Side-chain replacements in a minibinder against a PepSY-like domain

The binder covered a surface made of the target's N-terminal helix, the loop after it and a broad spread of strands, where nonpolar side chains lay among charged ones. The target was a beta-lactamase-inhibitor-like PepSY-like domain-containing protein from Bacteroidota, and the binder was a helical protein of 88 residues. All structures and binding effects here were computed rather than measured, and they could be mistaken.

Target sequence: MHRILQHIFHAGRKNPPKAVLDAFVAQYGESLNIEWLKENENYEAVFYKENTEIIAIFSASGVLLEQKFNLDLSLVTPPVAAQASAVGELMNLIEIDRQGKIYYEIIARDGMLDRYSLLLEENGTVLEKRKL

Starting binder: MSELEKIKKLAEGIMEELEESGRKDEQLKKVLKYIYNRAEDSESIKEFVSNRERMKFRIKILKNIAESYPSENLSELIELLEKVLKEN

The predicted pose of the binder on its target:
């Protein structure tokens, strides 16, 4: 394998400290097949619970900073659906819970098949839009 | 070449295409990282597809991307992933 590609694929993979593992178990119980990543000073767990993919982000000291849920598209709310429709077709819906404050990250595809990632407040206000 | 090694090579090819073109496509890169690392960490193809719903979800994302991203490597990866999921 090319050395640069291996670095790209392996970037961020790291086992979390005990404080983070303990916080994970306290929040979600024990889980199998947790994928752990380190991003800056935080630890991200990617796992499955009750047919939903969850991404949980912890500080190094074990504080749960945010949870992301990969939701079925049918769960889109009207203000978020309006923003997706302004681009075109809704392709992916992620609900972000930052210690009780709700945001949405969506992917929408326009008529030229370009995909855009949008970060939205719960009320649909666009915070960020990026072409993929 | 084992199926796991084929999967890793196809993911590498797609990642290389993205890096060479300067495309950031974070959605595709995240899926490729998941697939590559799971293939690297698994001892068998059965282990690789053991969480069937996560793999199905990833395949769905790849298929949606493939509608707007013409890549022989991506088409081959999707076909191989569907094959191993069906057969295991």
């Amino acid at each position: 394998m090319h050395r640069i590609l291996q670095h790209i694929f392996h970037a961020g993979r790291k086992n979390p400290p005990k404080a983070v593992l303990d916080a994970f178990v306290a929040q979600y119980g024990e889980s199998l097949n947790i994928e752990w990543l380190k991003e800056n000073e935080n630890y991200e767990a990617v796992f499955y619970k009750e047919n939903t993919e969850i991404i949980a982000i912890f500080s190094a000291s074990g504080v749960l900073l945010e949870q992301k849920f990969n939701l079925d598209l049918s769960l889109v709310t009207p203000p978020v659906a309006a923003q997706a429709s302004a681009v075109g077709e809704l392709m992916n819906l992620i609900e972000i819970d930052r210690q009780g404050k709700i945001y949405y990250e969506i992917i929408a595809r326009d008529g030229m098949l370009d995909r855009y990632s949008l970060l939205l407040e719960e009320n649909g206000t666009v915070l960020e839009k990026r072409k993929l | 070449m084992s199926e796991l090694e084929k999967i890793k090579k196809l993911a590498e090819g797609i990642m290389e295409e993205l890096e060479e073109s300067g495309r950031k496509d974070e959605q595709l890169k995240k899926v490729l990282k998941y697939i590559y690392n799971r293939a690297e960490d698994s001892e068998s193809i059965k282990e690789f597809v053991s969480n069937r719903e996560r793999m199905k979800f990833r395949i769905k994302i790849l298929k949606n991307i493939a509608e707007s991203y013409p890549s022989e490597n991506l088409s081959e990866l999707i076909e191989l992933l569907e094959k191993v999921l069906k057969e295991n």

Each mutant was made from the best design so far, called the baseline, and compared with it. Replacements were always in the binder.

1. The first mutant changed E to P at position 53, in helix 4, where the glutamate lay against target Y48. The predicted effect on binding was neutral, and the baseline stayed. Proline also rested on Y48, suggesting that this contact needed no charge.

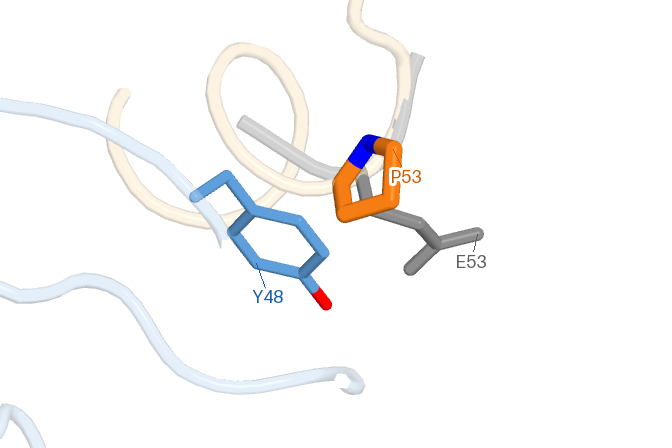
E to P at position 53 beside target Y48, with the old side chain gray, the new one orange and target residues blue. In every panel, a dashed line is a polar contact in that particular model; the discussion ignores those that don't recur across predictions.

2. E to D at position 47 shortened a side chain in helix 3 that had no lasting contact with the target. Predicted binding afterward was the same, so the replacement was dropped. Aspartate kept the charge and likewise found no partner.

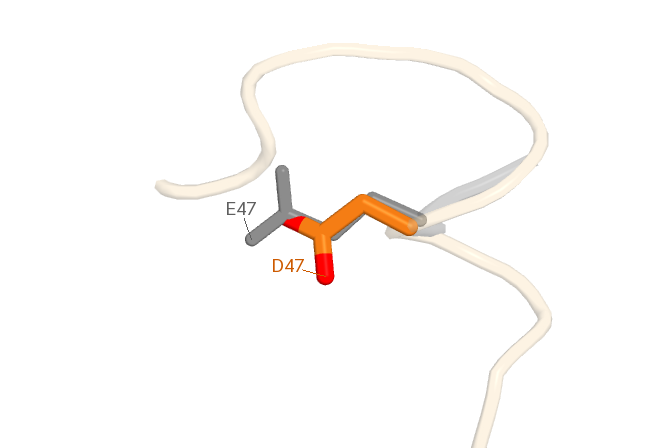
E to D at position 47, with no target residue near enough to draw.

3. N to S at position 51 altered a loop residue that only grazed target Y48. With serine, the binder was predicted to grip about as well, and the baseline stood. Serine lay against target N33 and hydrogen-bonded to it, but an exposed bond like this may gain little over bonding to water.

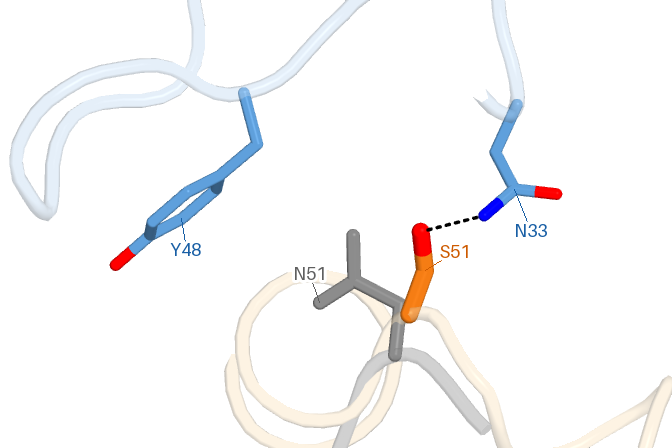
N to S at position 51, with target N33 and Y48.

4. This mutant combined E to D at position 16, in helix 1, with R to K at position 23, in a loop. The glutamate had touched target L5, and the arginine had sat near the like charge of target R115. In the predictions the pair matched the baseline and was not kept. Aspartate still reached L5, while lysine had no steady partner. Any relief of repulsion seemed too small to show.

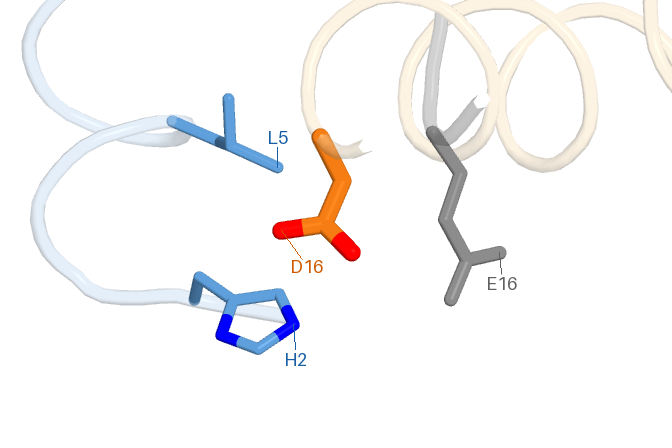
E to D at position 16, with target H2 and L5.

5. K to E at position 24 came with Y to H at position 34. The loop lysine had held no steady contact, and the tyrosine, in helix 2, had just brushed target E35. The computed verdict was beneficial, and this mutant became the baseline. Histidine hydrogen-bonded to E35 and settled against target L37 and V46, while the new glutamate stayed free. Elsewhere, binder Q27 gained a hydrogen bond to target N92. A smaller ring with polar nitrogens plausibly suited this mix of acidic and nonpolar neighbors, though neither replacement was tested alone.

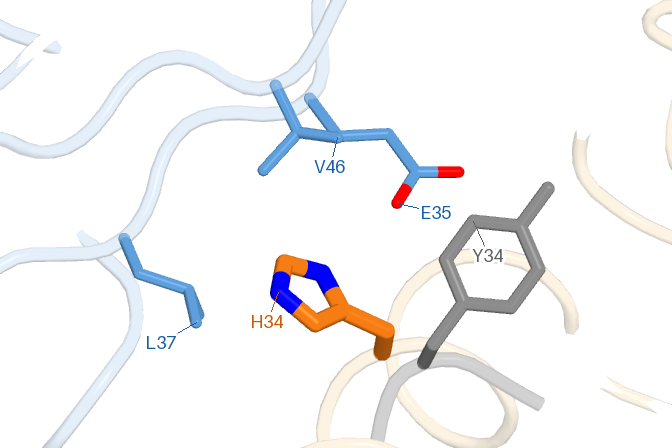
Y to H at position 34, with target E35, L37 and V46.

6. E to Q at position 40, in helix 2, was paired with R to K at position 54, in helix 4. The glutamate had hydrogen-bonded to target H10. The arginine had bonded to the backbone of target N33 and V46, rested on target E35 and Y48, and formed a salt bridge with E35. The predicted consequence was preserved binding, so the baseline remained. Glutamine lay against target R13 instead, and lysine reproduced the arginine's contacts while also leaning on V46, which probably explained how little changed.

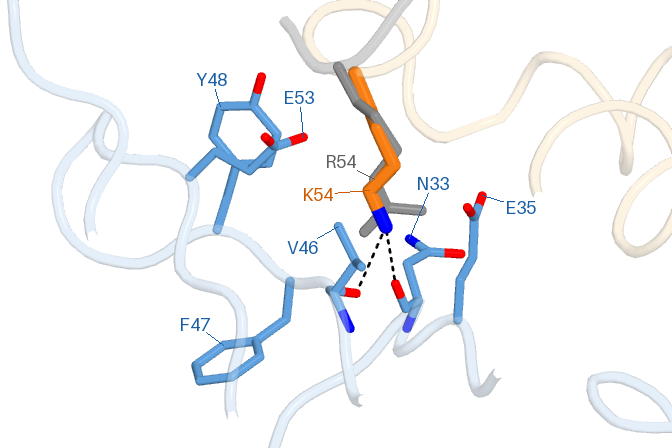
R to K at position 54, with target N33, E35, V46, F47, Y48 and E53.

7. E to I at position 12 replaced a helix 1 residue that touched target F9. The modelled effect on binding was neutral, and the replacement was set aside. Isoleucine met target L5 instead, while binder M15 traded target L5 and F9 for I4. Nonpolar contact seemed to have been redistributed more than increased.

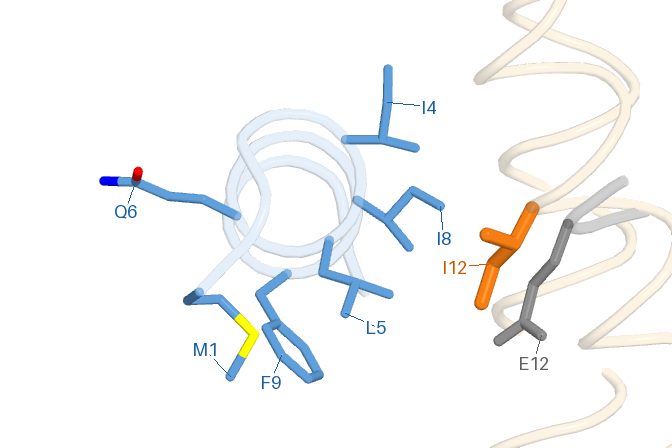
E to I at position 12, with target M1, I4, L5, Q6, I8 and F9.

8. K to L at position 30, in helix 2, accompanied F to T at position 57, in helix 4. The lysine had formed a salt bridge with target E44, and the phenylalanine had lain on target N70. Binding afterward was predicted to be the same, leaving the baseline in place. Leucine found no steady partner, and threonine only skimmed target Y48 and N70. Neither original contact appeared essential.

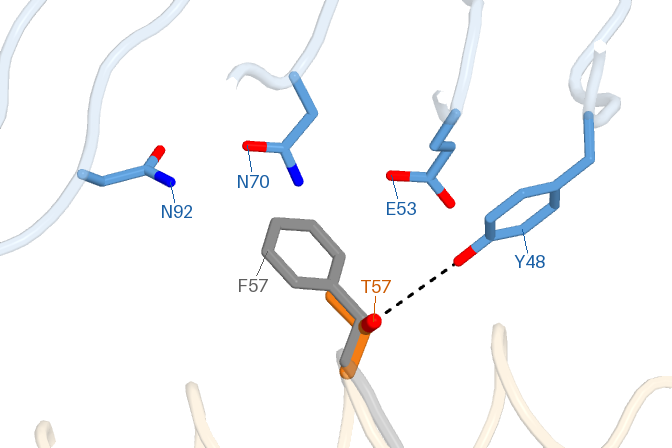
F to T at position 57, with target Y48, E53, N70 and N92.

9. R to M at position 54 replaced the arginine that bonded to the target backbone, paired with target E35 and rested on target Y48. With methionine, the binder was predicted to grip better, and this became the baseline. The polar bonds were gone, but methionine fitted against target E35, V46, F47 and Y48. This largely nonpolar patch probably favored an uncharged side chain, since arginine and lysine are both costly to strip of water.

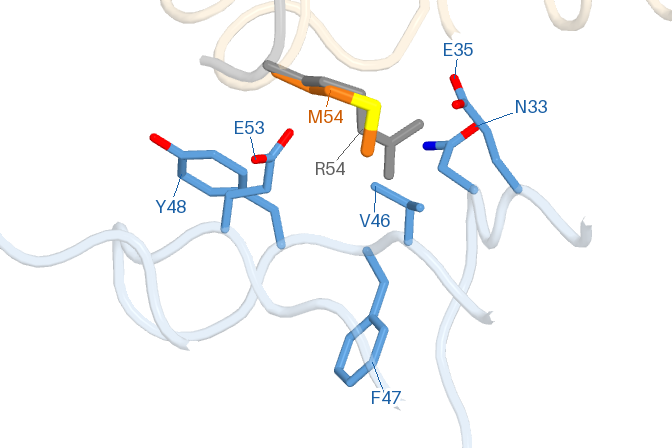
R to M at position 54, with target N33, E35, V46, F47, Y48 and E53.

10. M to L at position 54 exchanged the methionine lying on target E35, V46, F47 and Y48 for a branched side chain. The mutant outperformed the baseline in the predictions and took its place. Leucine touched the same residues, so the contacts alone did not explain the gain. Being less flexible, it may have given up less freedom on binding.

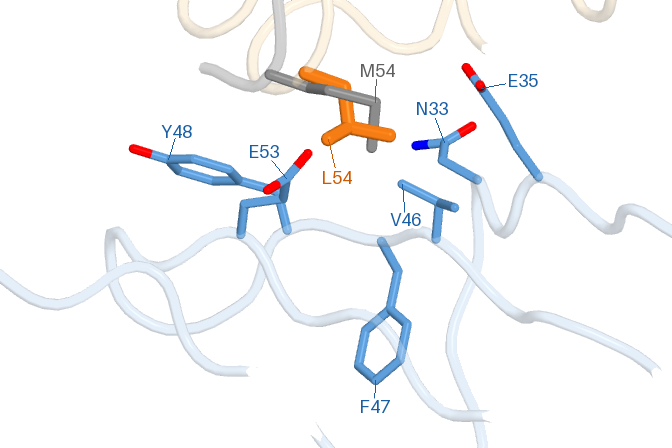
M to L at position 54, with target N33, E35, V46, F47, Y48 and E53.

11. K to I at position 33, in helix 2, replaced a lysine that lay along target F9 and L37 and formed a salt bridge with target E39. The predicted verdict was detrimental, and the lysine was retained. Isoleucine touched target I8 and F9 but lost L37 and E39. Binder H34 also lost a hydrogen bond, which by then went to target E44. Lysine probably fitted because it offered both a long nonpolar stem and a charged tip.

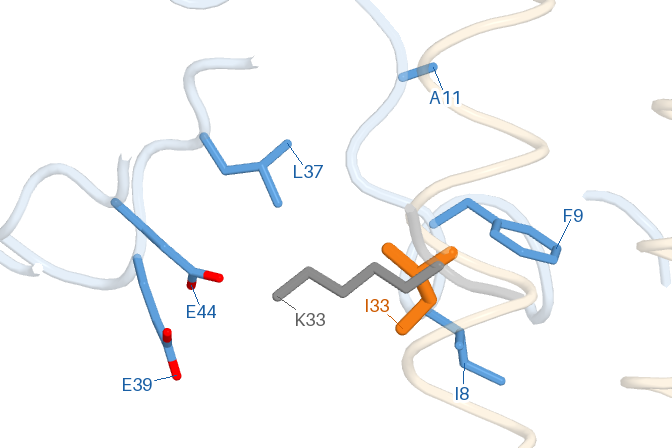
K to I at position 33, with target I8, F9, A11, L37, E39 and E44.

12. Q to I at position 27, in helix 2, came with E to R at position 47. The glutamine had hydrogen-bonded to target N92 and R115 and rested on target I107, while the glutamate had no steady partner. The predicted consequence was greatly weakened binding, and both were discarded. Isoleucine kept only the I107 contact, arginine bonded to target N33, and binder H34 again lost target E44. Leaving polar target groups unpaired was a plausible cause, but the charge reversal at position 47 could also have contributed.

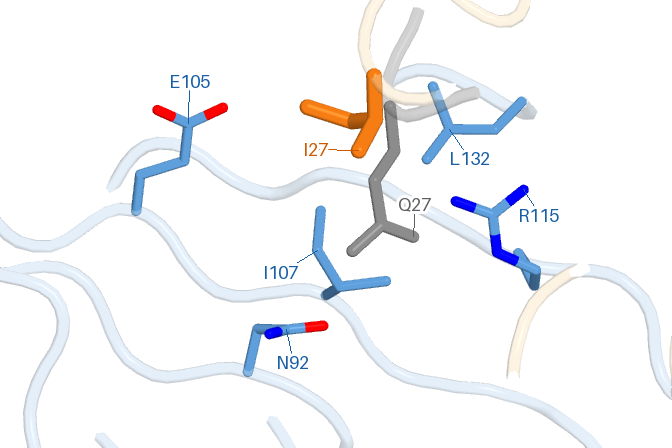
Q to I at position 27, with target N92, E105, I107, R115 and L132.

13. R to N at position 38, in helix 2, was combined with R to W at position 58, in helix 4. In the baseline, both arginines formed salt bridges with target E35, and binder R38 also lay against it. The computed effect on binding was strongly negative, so the arginines stayed. Neither new residue held a steady contact, and binder H34 lost target L37 and E44. With leucine at position 54, E35 was probably left without a positive partner, although the two losses could not be separated.

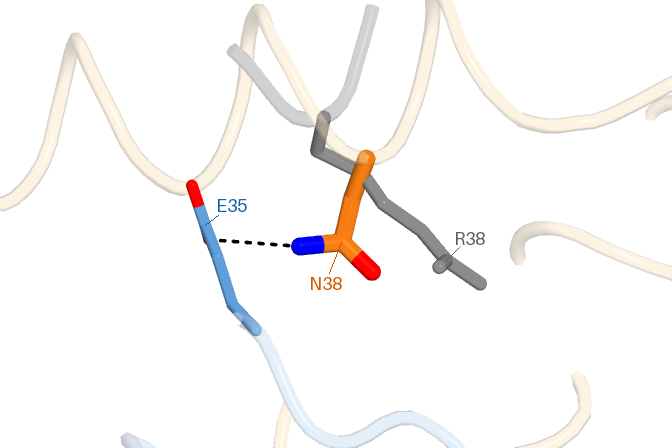
R to N at position 38, with target E35.

14. D to S at position 41 altered a helix 2 residue joined to target K14 by a backbone hydrogen bond. Predicted binding afterward was unchanged, as was the baseline. Serine rested on target R13 instead, apparently exchanging one modest contact for another.

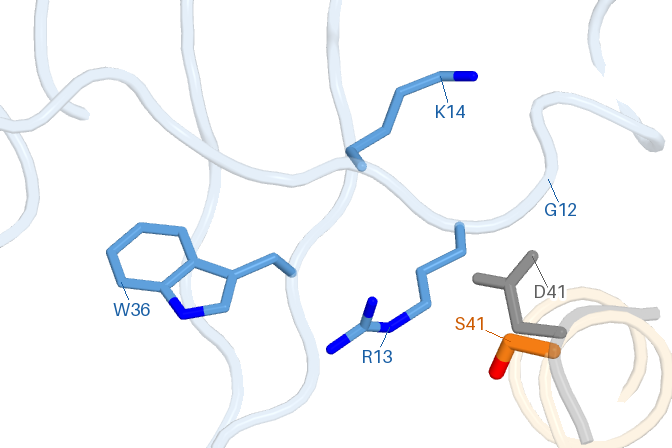
D to S at position 41, with target G12, R13, K14 and W36.

15. E to Y at position 12 replaced the glutamate that now touched both target L5 and F9. With tyrosine, the binder was expected to grip about the same, and the replacement was not adopted. The ring met the same residues. As with isoleucine, a more nonpolar side chain here seemed to add little.

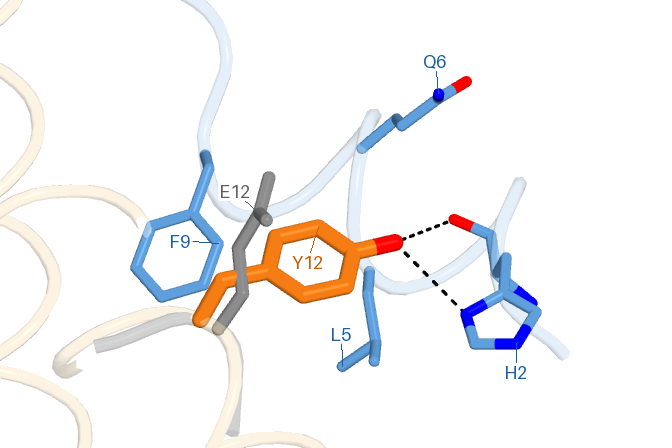
E to Y at position 12, with target H2, L5, Q6 and F9.

16. E to Q at position 67, in helix 4, replaced a glutamate that formed a salt bridge with target R109. The mutant matched the baseline in the predictions and was not carried forward. Glutamine hydrogen-bonded to R109, so a neutral polar partner was apparently enough.

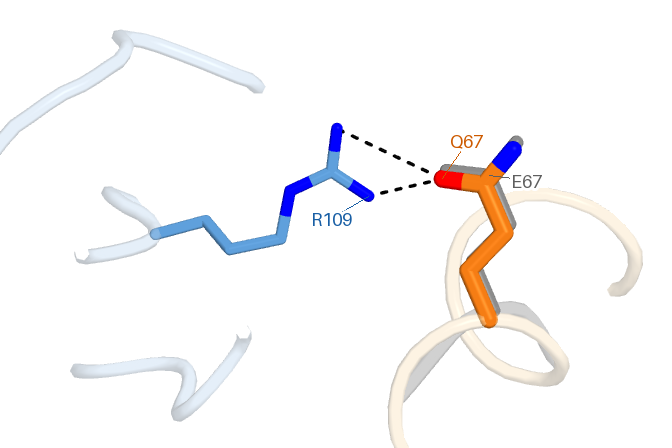
E to Q at position 67, with target R109.

The best design was mutant 10, which carried K to E at position 24, Y to H at position 34 and R to L at position 54. It was predicted to bind far better than the starting binder, with a confidently modelled interface.

Final binder: MSELEKIKKLAEGIMEELEESGREDEQLKKVLKHIYNRAEDSESIKEFVSNRELMKFRIKILKNIAESYPSENLSELIELLEKVLKEN

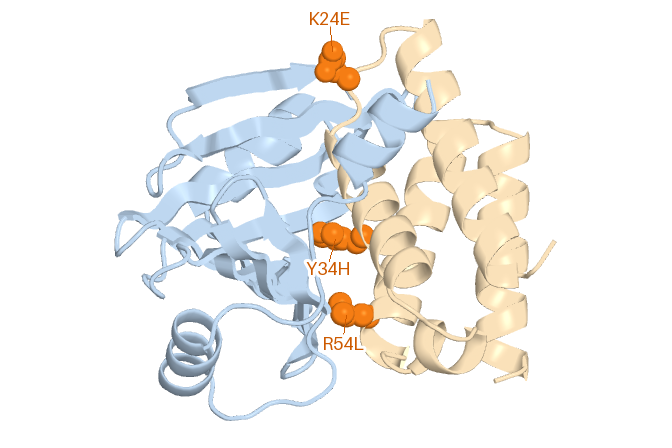
The final complex, with the target pale blue, the binder pale orange and side chains that differ from the start as orange spheres.

For this target, the predictions favored a nonpolar side chain at binder position 54, leucine most of all, against target V46, F47 and Y48. They also favored lysine at position 33, spanning target F9, L37 and E39. Paired replacements gave less certain support to histidine at position 34 beside target L37, V46 and E44, together with glutamate at position 24. The same caution applied to glutamine at position 27, bonding to target N92 and R115, and to arginines at positions 38 and 58, facing target E35.

Binder positions 12, 16, 30, 40, 41, 51, 53, 57 and 67 tolerated the replacements tried, without predicted gain. The predictions argued against a positive charge at position 54, against removing both remaining partners of target E35, and against isoleucine at position 33 or, less surely, position 27. Overall, they favored nonpolar contact on the target's nonpolar strand patch, with polar or charged partners kept for the residues around it.